Nanobody mutations at the surface of ribosomal protein uL6

The nanobody covered a patch made of a strand edge, neighboring loops and one face of a helix on large ribosomal subunit protein uL6 from Mollicutes. This surface offered exposed backbone, hydrophobic side chains and several acidic residues.

Target sequence: MSRIGKRIIALPEGVSANMNGNTITVTGKLGTLSLDKNPVIKVNILENQITVENTNTEKRNNKKSSSLHGTTNANISNLVTGVSKGYKKEMKIIGVGYKTKLVGNALELSLGFSHPVKFEIPEGIKIEVKKPTEFSVSGIDKVLVGNTAAKIRDFKKPEPYGGKGIRYTDEKVLRKAGKQAQ

Starting nanobody: QVQLVETGGGLVQTGGSLRLSCKASGRTFSLKAMGWFRQAPGKERDFVAKIRWLTGFRTYADSVKGRFTISRDNASNMVYLLMNNLKPEDTAVYYCAATDDFLSRGRRESDVDYWGQGTQVTVSS

Folding the sequences together gives this model.
């Protein structure tokens, strides 16, 4: 039994959930998402909450079913948050001359390479550029937001010496001893 | 490698409904999204609808919003397209499509990694 799996998932005002077979569909003001669950995990939908039960009875499957119990609870909770509040990653770029701008359906990044990097924005993702060095990645699908932000960061990971690169605003980037600021 | 097989095409009257099905087989664990394109005679394949495999995020072409519904059954590796209020301009060969690329917009032919053989939908006056 997972401690995470035992949590009660509250449904905020305006969020509803529906079960069809092993598919949980969650609808809120920002959209609709769904998740397919393993049959060993039972999901109970009440008027204002969702609970998740591990129905495994075979001892040899305890570790796997306990992991699924916690993961399923977390994933459903993420859907509820996504369709009600959404997900956002704030990002910034450190480096002389580094900048970003929006061009059509793409984020264009100047990162000191011979050509700008052009990143096509996935459907379901909104990118806002507040300053040439500060932008956000948002959407209702937590995994899509996370993967999109990670892909963008991957174009120029932070350096250990000068700290140059693309990072999350709240990310700590360790610098090695003896390094001078760039 | 993934194989996609469509069924459910046919002849239907204007205002009618049809449900297309697509079964995926093979190495389906790599799939990130599935959807439908259509090709009218003499035209390029046009995007119709897409559903992301993991979270069920759905995208529709403007021409079909409100009339078509995409859905899935991951346990059986099936994707469905329920087409309501069909019009003669919906007449086309409908292709099931799939991609391994989670970040792709998936609206262009070049974004698709796997295609089905197509099923004909004909909407008569």
């Amino acid at each position: 039994m997972s401690r995470i799996g035992k949590r009660i998932i509250a449904l905020p005002e305006g969020v509803s959930a529906n079960m069809n077979g092993n598919t949980i569909t969650v609808t809120g003001k920002l959209g609709t998402l769904s998740l397919d669950k393993n049959p060993v995990i039972k999901v109970n939908i009440l008027e204002n909450q969702i609970t998740v039960e591990n129905t495994n009875t075979e001892k040899r499957n305890n570790k796997k079913s306990s992991s699924l119990h916690g993961t399923t609870n977390a994933n459903i909770s993420n859907l509820v948050t996504g369709v009600s509040k959404g997900y956002k990653k704030e990002m910034k770029i450190i480096g002389v001359g580094y900048k970003t701008k929006l061009v059509g359906n793409a984020l264009e990044l100047s990162l000191g390479f011979s050509h700008p990097v052009k990143f096509e924005i996935p459907e379901g993702i909104k990118i806002e550029v507040k300053k040439p060095t500060e932008f956000s990645v948002s959407g209702i699908d937590k995994v899509l937001v996370g993967n999109t932000a990670a892909k963008i960061r991957d174009f120029k990971k932070p350096e250990p010496y000068g700290g140059k690169g693309i990072r999350y605003t709240d990310e700590k980037v360790l610098r090695k001893a003896g390094k001078q600021a760039q | 490698q993934v194989q996609l097989v469509e069924t459910g095409g046919g002849l239907v009257q204007t205002g009618g409904s049809l449900r297309l099905s697509c079964k995926a087989s093979g190495r389906t664990f790599s799939l990130k999204a599935m959807g439908w394109f259509r090709q009218a005679p003499g035209k390029e394949r046009d995007f119709v609808a897409k559903i992301r495999w993991l979270t069920g995020f759905r995208t529709y072409a403007d021409s079909v919003k409100g009339r078509f519904t995409i859905s899935r059954d991951n346990a059986s590796n099936m994707v469905y397209l329920l087409m309501n209020n069909l019009k003669p301009e919906d007449t086309a060969v409908y292709y099931c499509a799939a991609t391994d690329d989670f970040l792709s917009r998936g609206r262009r032919e070049s974004d698709v990694d796997y295609w089905g053989q197509g099923t004909q939908v004909t909407v008569s006056s």

Numbering runs sequentially along each chain, without an antibody numbering scheme. All structures and effects on binding were computed, not measured.

At the start, the binder's CDR2 loop lay along target L33 and S34, with framework residues nearby. Its CDR3 loop set hydrophobic side chains against the target helix from V143 to K151, and arginines against target E120 and E123.

The first variant carried L54F and F102L, which together appeared to favor predicted binding. In CDR2, L54 had only grazed the surface, whereas F54 rested against target L35 and N75. In CDR3, the smaller L102 gave up target V143 but kept L144 and N147. Either mutation could have been responsible, and the pair became the parent, the design on which further mutations were made.

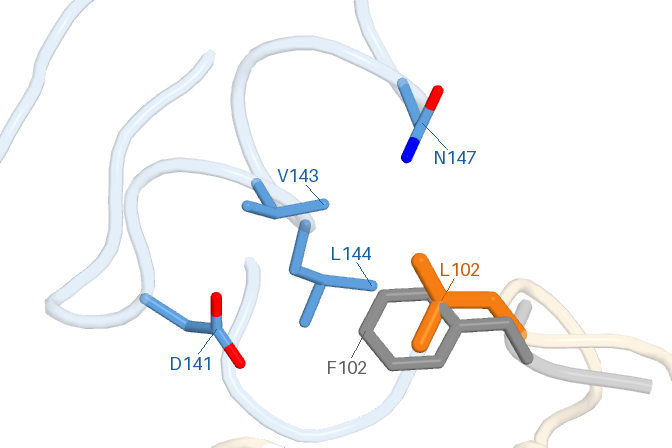
F102L is shown near target V143, L144 and N147, with the old side chain gray, the new one orange and target residues blue. Here and below, any dashes link polar atoms that lie close in one sampled model; some don't hold up in repeat predictions, and the text doesn't count them.

With L102W and R105K, predicted binding fell sharply. The bulky W102 met target V143 instead of L144 and N147. Binder R105 had made a hydrogen bond to the target I121 backbone and a salt bridge with E123, and lysine kept neither despite its positive charge. Both mutations were dropped.

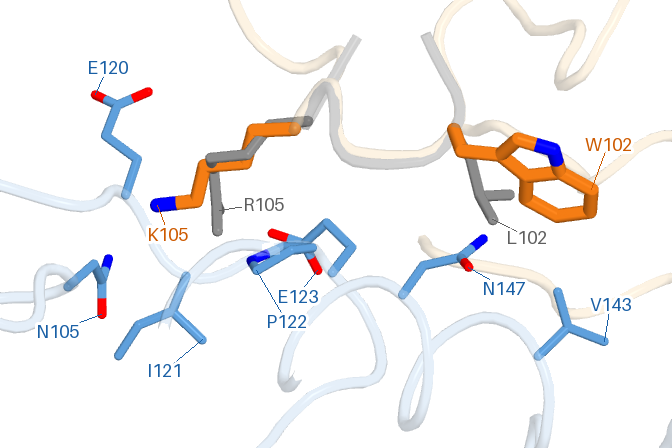
R105K and L102W are shown with target I121, E123, V143 and N147.

The R52L variant, set against the parent, was a stronger predicted binder and was carried forward. This CDR2 position lost its hydrogen bond to the target E123 backbone but still touched L144. No new contact explained the gain, though leucine may have been cheaper to bury than a charged arginine beside that hydrophobic residue.

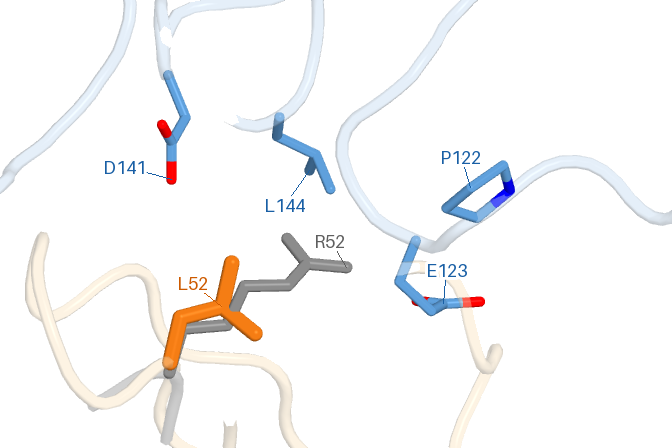
R52L is shown with target E123, D141 and L144.

Due to F54L, G56L, T59V and R108E, the modelled interaction was severely undermined, and the nanobody could not be placed reliably. In the parent, binder R108 had paired with target E120, so reversing its charge may have caused repulsion. Leucine at binder 56 might also have crowded target S34, but neither cause was isolated.

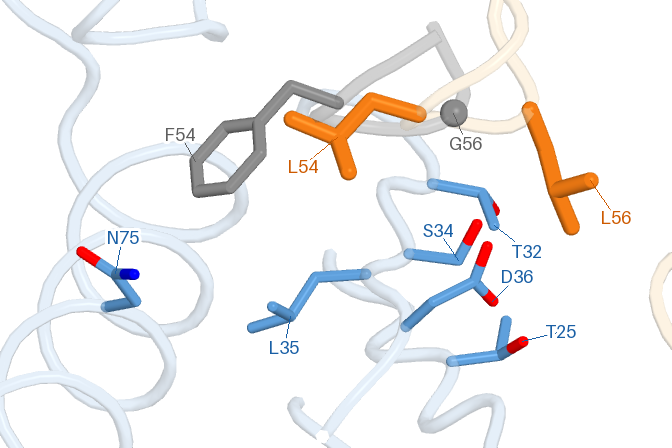
F54L and G56L are shown with target S34, L35 and N75.

Taken together, F54E, L102M and R105P appeared to strongly disfavor predicted binding. E54 lost target L35 and N75, and M102 only brushed the helix. P105 still touched target E120 but could not reproduce arginine's bonds to I121 and E123.

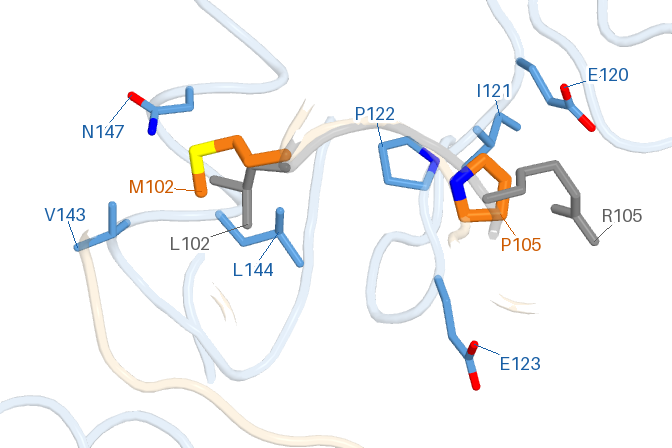
R105P and L102M are shown with target E120, E123, L144 and N147.

With L103F alone, predicted binding went far down. In CDR3, leucine had nestled among target P122, N147, T148 and K151. Phenylalanine kept the helix contacts but lost P122, while binder L52 and F54 also lost their packing. The larger, rigid ring probably fitted poorly enough to disturb CDR2 as well.

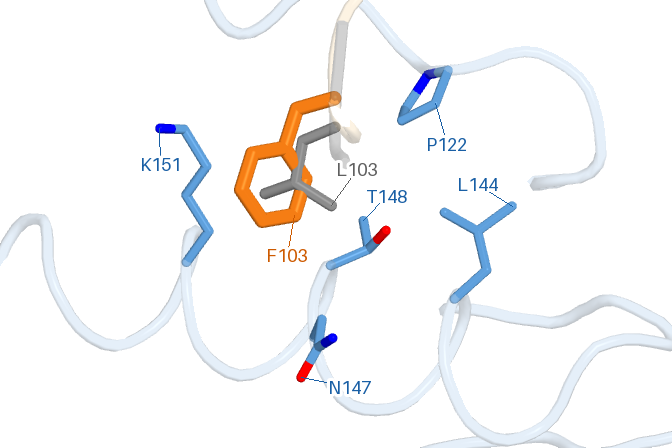
L103F is shown with target P122, N147, T148 and K151.

The variant with W53R, T55S and F57Y was predicted to bind more strongly than the parent, and replaced it. S55 preserved threonine's backbone pairing with target S34 and its hydrogen bond to D141. Y57 covered target L33, G124 and I140 just as phenylalanine had, and binder 53 made no lasting contact in either form. Binder L52 slipped off target L144, so the contacts left the improvement unexplained.

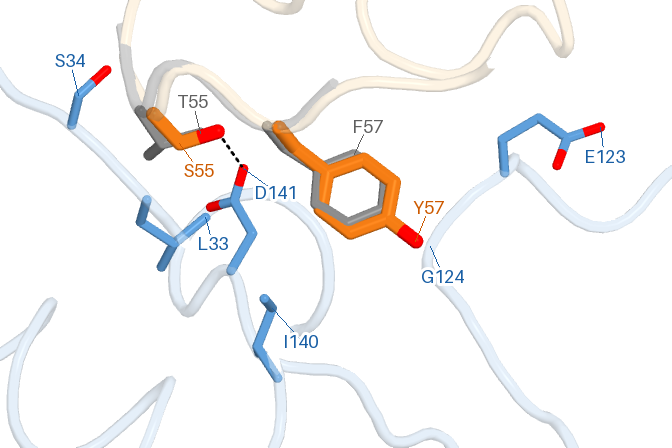
F57Y and T55S are shown with target L33, S34, I140 and D141.

Due to F54I and L102S, the computed interaction was greatly weakened. I54 only skimmed target L35, and S102 gave up leucine's packing against target L144 and N147. A small polar serine plausibly left that part of the helix poorly covered, although both mutations could have contributed.

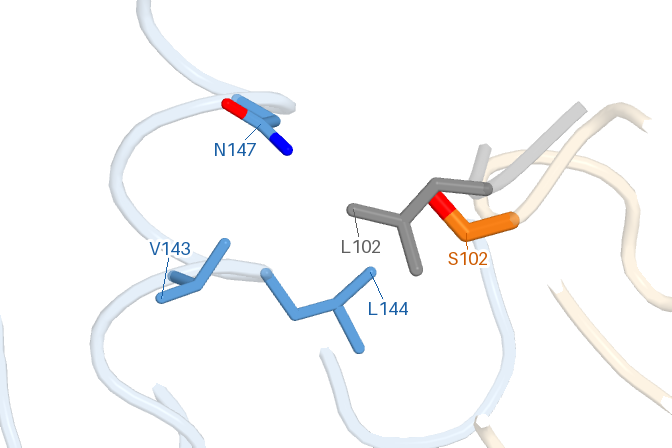
L102S is shown with target V143, L144 and N147.

As a group, G56E, Y57D, L103F and R105A appeared to heavily disfavor predicted binding, leaving no trustworthy arrangement of the complex. They removed the ring that had covered target L33 and I140 and the arginine that had held E123. Adding acids near an acidic surface may have compounded the harm already seen with L103F.

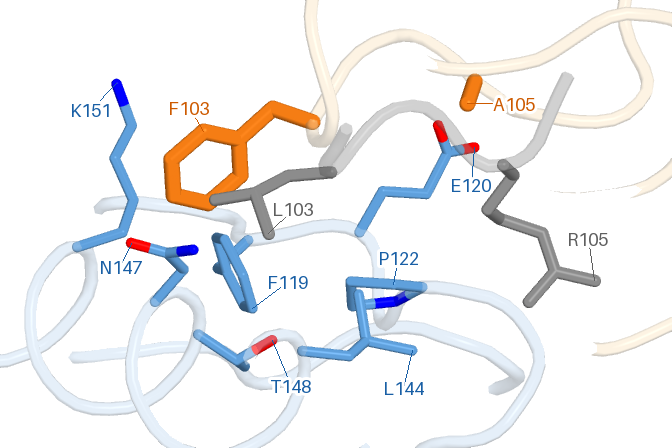
L103F and R105A are laid onto the parent's pose, near target E120, P122 and N147.

With S55H, Y57W, L103Y and R107N, predicted binding dropped steeply, and the nanobody's position was again uncertain. The mutations enlarged side chains that had already been in contact and removed the charge that paired binder R107 with target E123. Crowding and lost attraction were both plausible causes.

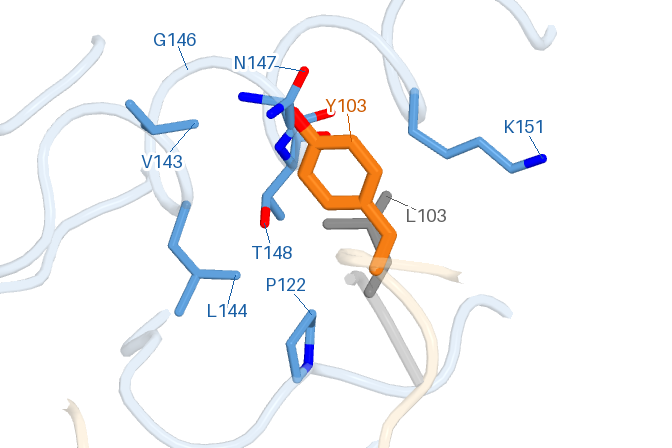
L103Y is laid onto the parent's pose, near target P122, N147, T148 and K151.

The variant with A33I, F54E, S55R and G106F was a weaker predicted binder than the parent. R55 kept the backbone pairing with target S34 and reached N75 and V143, but lost the hydrogen bond to D141. Opposite charges alone did not produce a salt bridge there. E54 loosened its hold on target L35, while binder I33 and F106 made no lasting contact.

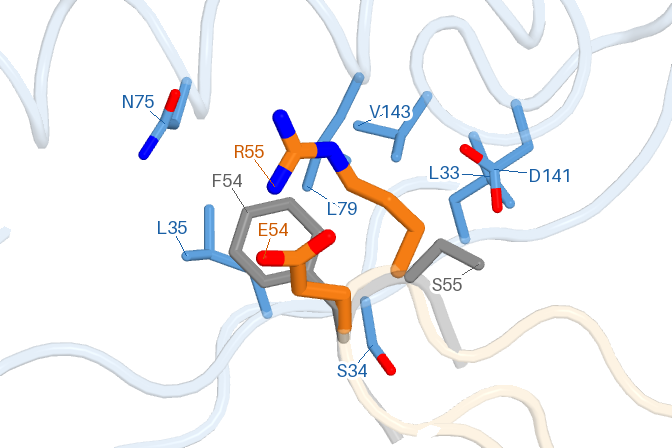
S55R and F54E are shown with target S34, L35, N75 and D141.

Due to T59H, the predicted interaction was undermined. This CDR2 threonine had rested against target E123, and histidine kept that contact while adding a hydrogen bond. The contacts did not explain the decline, a reminder that an extra hydrogen bond need not improve a design.

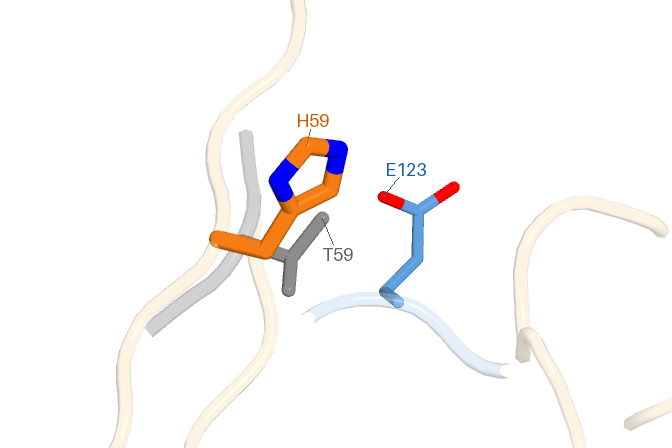
T59H is shown with target E123.

Taken on its own, R105S appeared to disfavor predicted binding. Serine lost the contact with target N105, the hydrogen bond to the I121 backbone and the salt bridge with E123. Binder R108 also parted from target E120. Arginine's length and branched, charged tip probably let it link partners that serine could not reach.

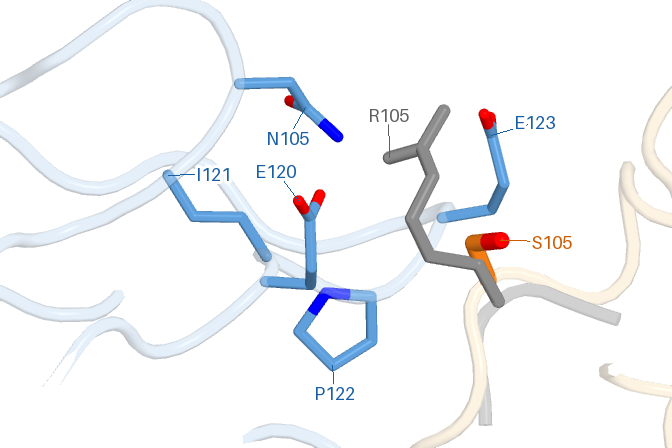
R105S is shown with target N105, E120, I121 and E123.

With A33I alone, predicted binding stayed about where it was. Neither side chain at this CDR1 position steadily touched the target. Binder K50 gained a salt bridge with target E123 as binder T59 lost contact with it, and the parent was retained.

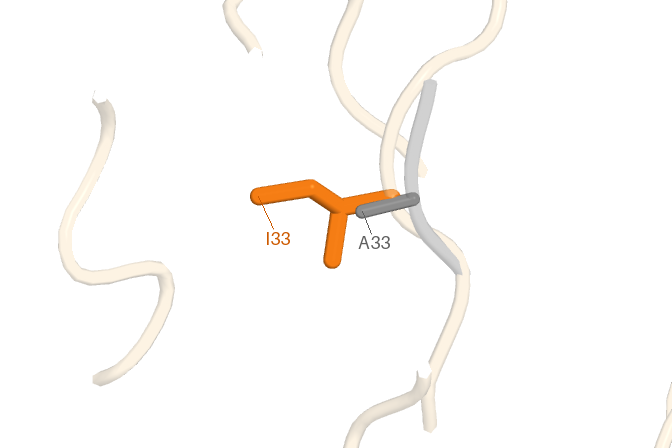
A33I is shown with no target residue close enough to draw.

The variant with S55T and R105K, set against the parent, was a much weaker predicted binder. T55 made the same contacts as serine, whereas K105 lay against target E120 without bonding to I121 or E123. Lysine was therefore the likelier cause, although it was never tested alone.

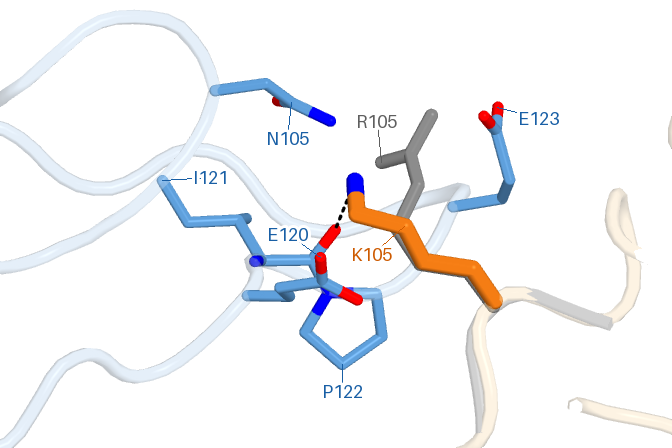
R105K is shown with target E120, I121 and E123.

Due to L52P and S55A, the modelled interaction was badly undermined, and the nanobody shifted. P52 lost leucine's light contact with target L144, and A55 lacked a hydroxyl for target D141. Backbone pairing with target S34 passed from binder 55 to G56, and framework R72 lost its hydrogen bonds to S34. Proline's rigidity or the missing hydroxyl may have moved CDR2 out of register.

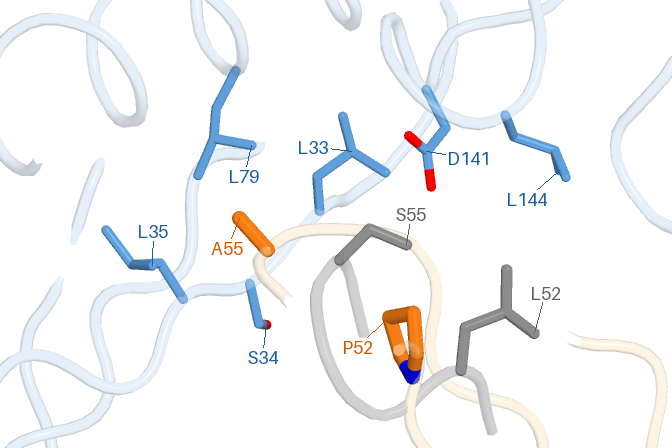
S55A and L52P are shown with target S34, L35, D141 and L144.

Taken together, A33I, F54Q, R58K and D100S appeared to favor predicted binding, and all were kept. Q54 only brushed target L35, where phenylalanine had packed, and the other new residues made no lasting contact. The benefit may have been indirect, since binder L52 returned to target L144 and binder K50 paired with target E123. That salt bridge had also appeared with the neutral A33I variant, so it was unlikely to be the whole explanation.

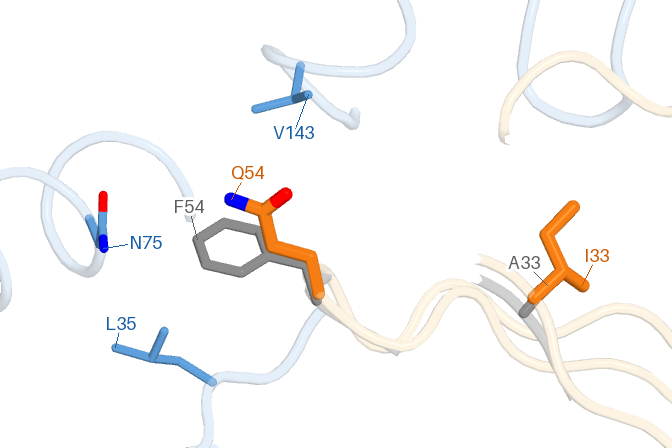
F54Q and A33I are shown with target L35, N75 and V143.

With G56L and L103G, predicted binding fell sharply, and no dependable placement emerged. G103 removed the side chain that had sat between target P122 and the helix, while L56 added bulk where glycine had grazed target S34. Either a cavity or crowding could have accounted for the result.

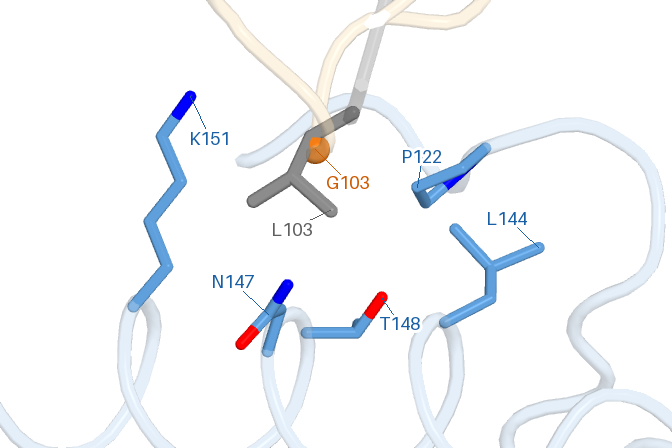
L103G is shown with target P122, N147, T148 and K151.

The best design overall carried A33I, R52L, W53R, L54Q, T55S, F57Y, R58K, D100S and F102L. It was predicted to bind far better than the start, with a confidently modelled interface.

Final nanobody: QVQLVETGGGLVQTGGSLRLSCKASGRTFSLKIMGWFRQAPGKERDFVAKILRQSGYKTYADSVKGRFTISRDNASNMVYLLMNNLKPEDTAVYYCAATSDLLSRGRRESDVDYWGQGTQVTVSS

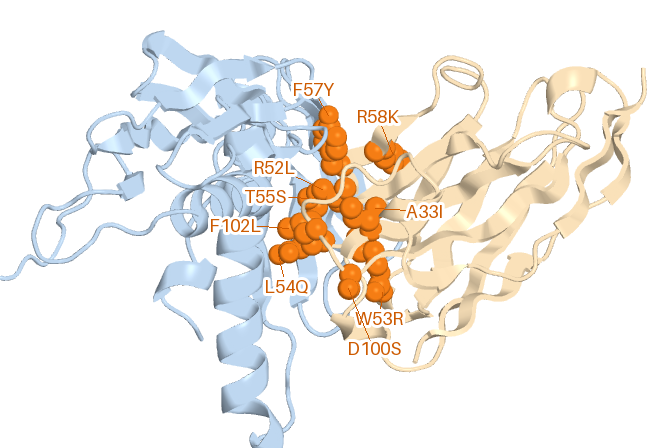
The final complex is shown with the target pale blue, the binder pale orange and side chains that differ from the start as orange spheres.

Along the target strand, the predictions favored a small hydroxyl residue at binder 55, pairing with target S34 and D141, and phenylalanine or tyrosine at binder 57 over target L33 and I140. Framework R72 and N74 held target S34 and D36, while binder 54 did not need to be hydrophobic. Against the helix, leucine was favored at binder 52 and 103 and, less certainly, at 102. The acidic stretch from target E120 to E123 was best served by arginine at binder 105, supported by K50 and R107.

The predictions argued against replacing binder R105, putting an aromatic ring at 103 or introducing histidine at 59. Variants that replaced G56, removed the hydroxyl at 55 or added acidic residues also fared poorly, though always in combination with other mutations.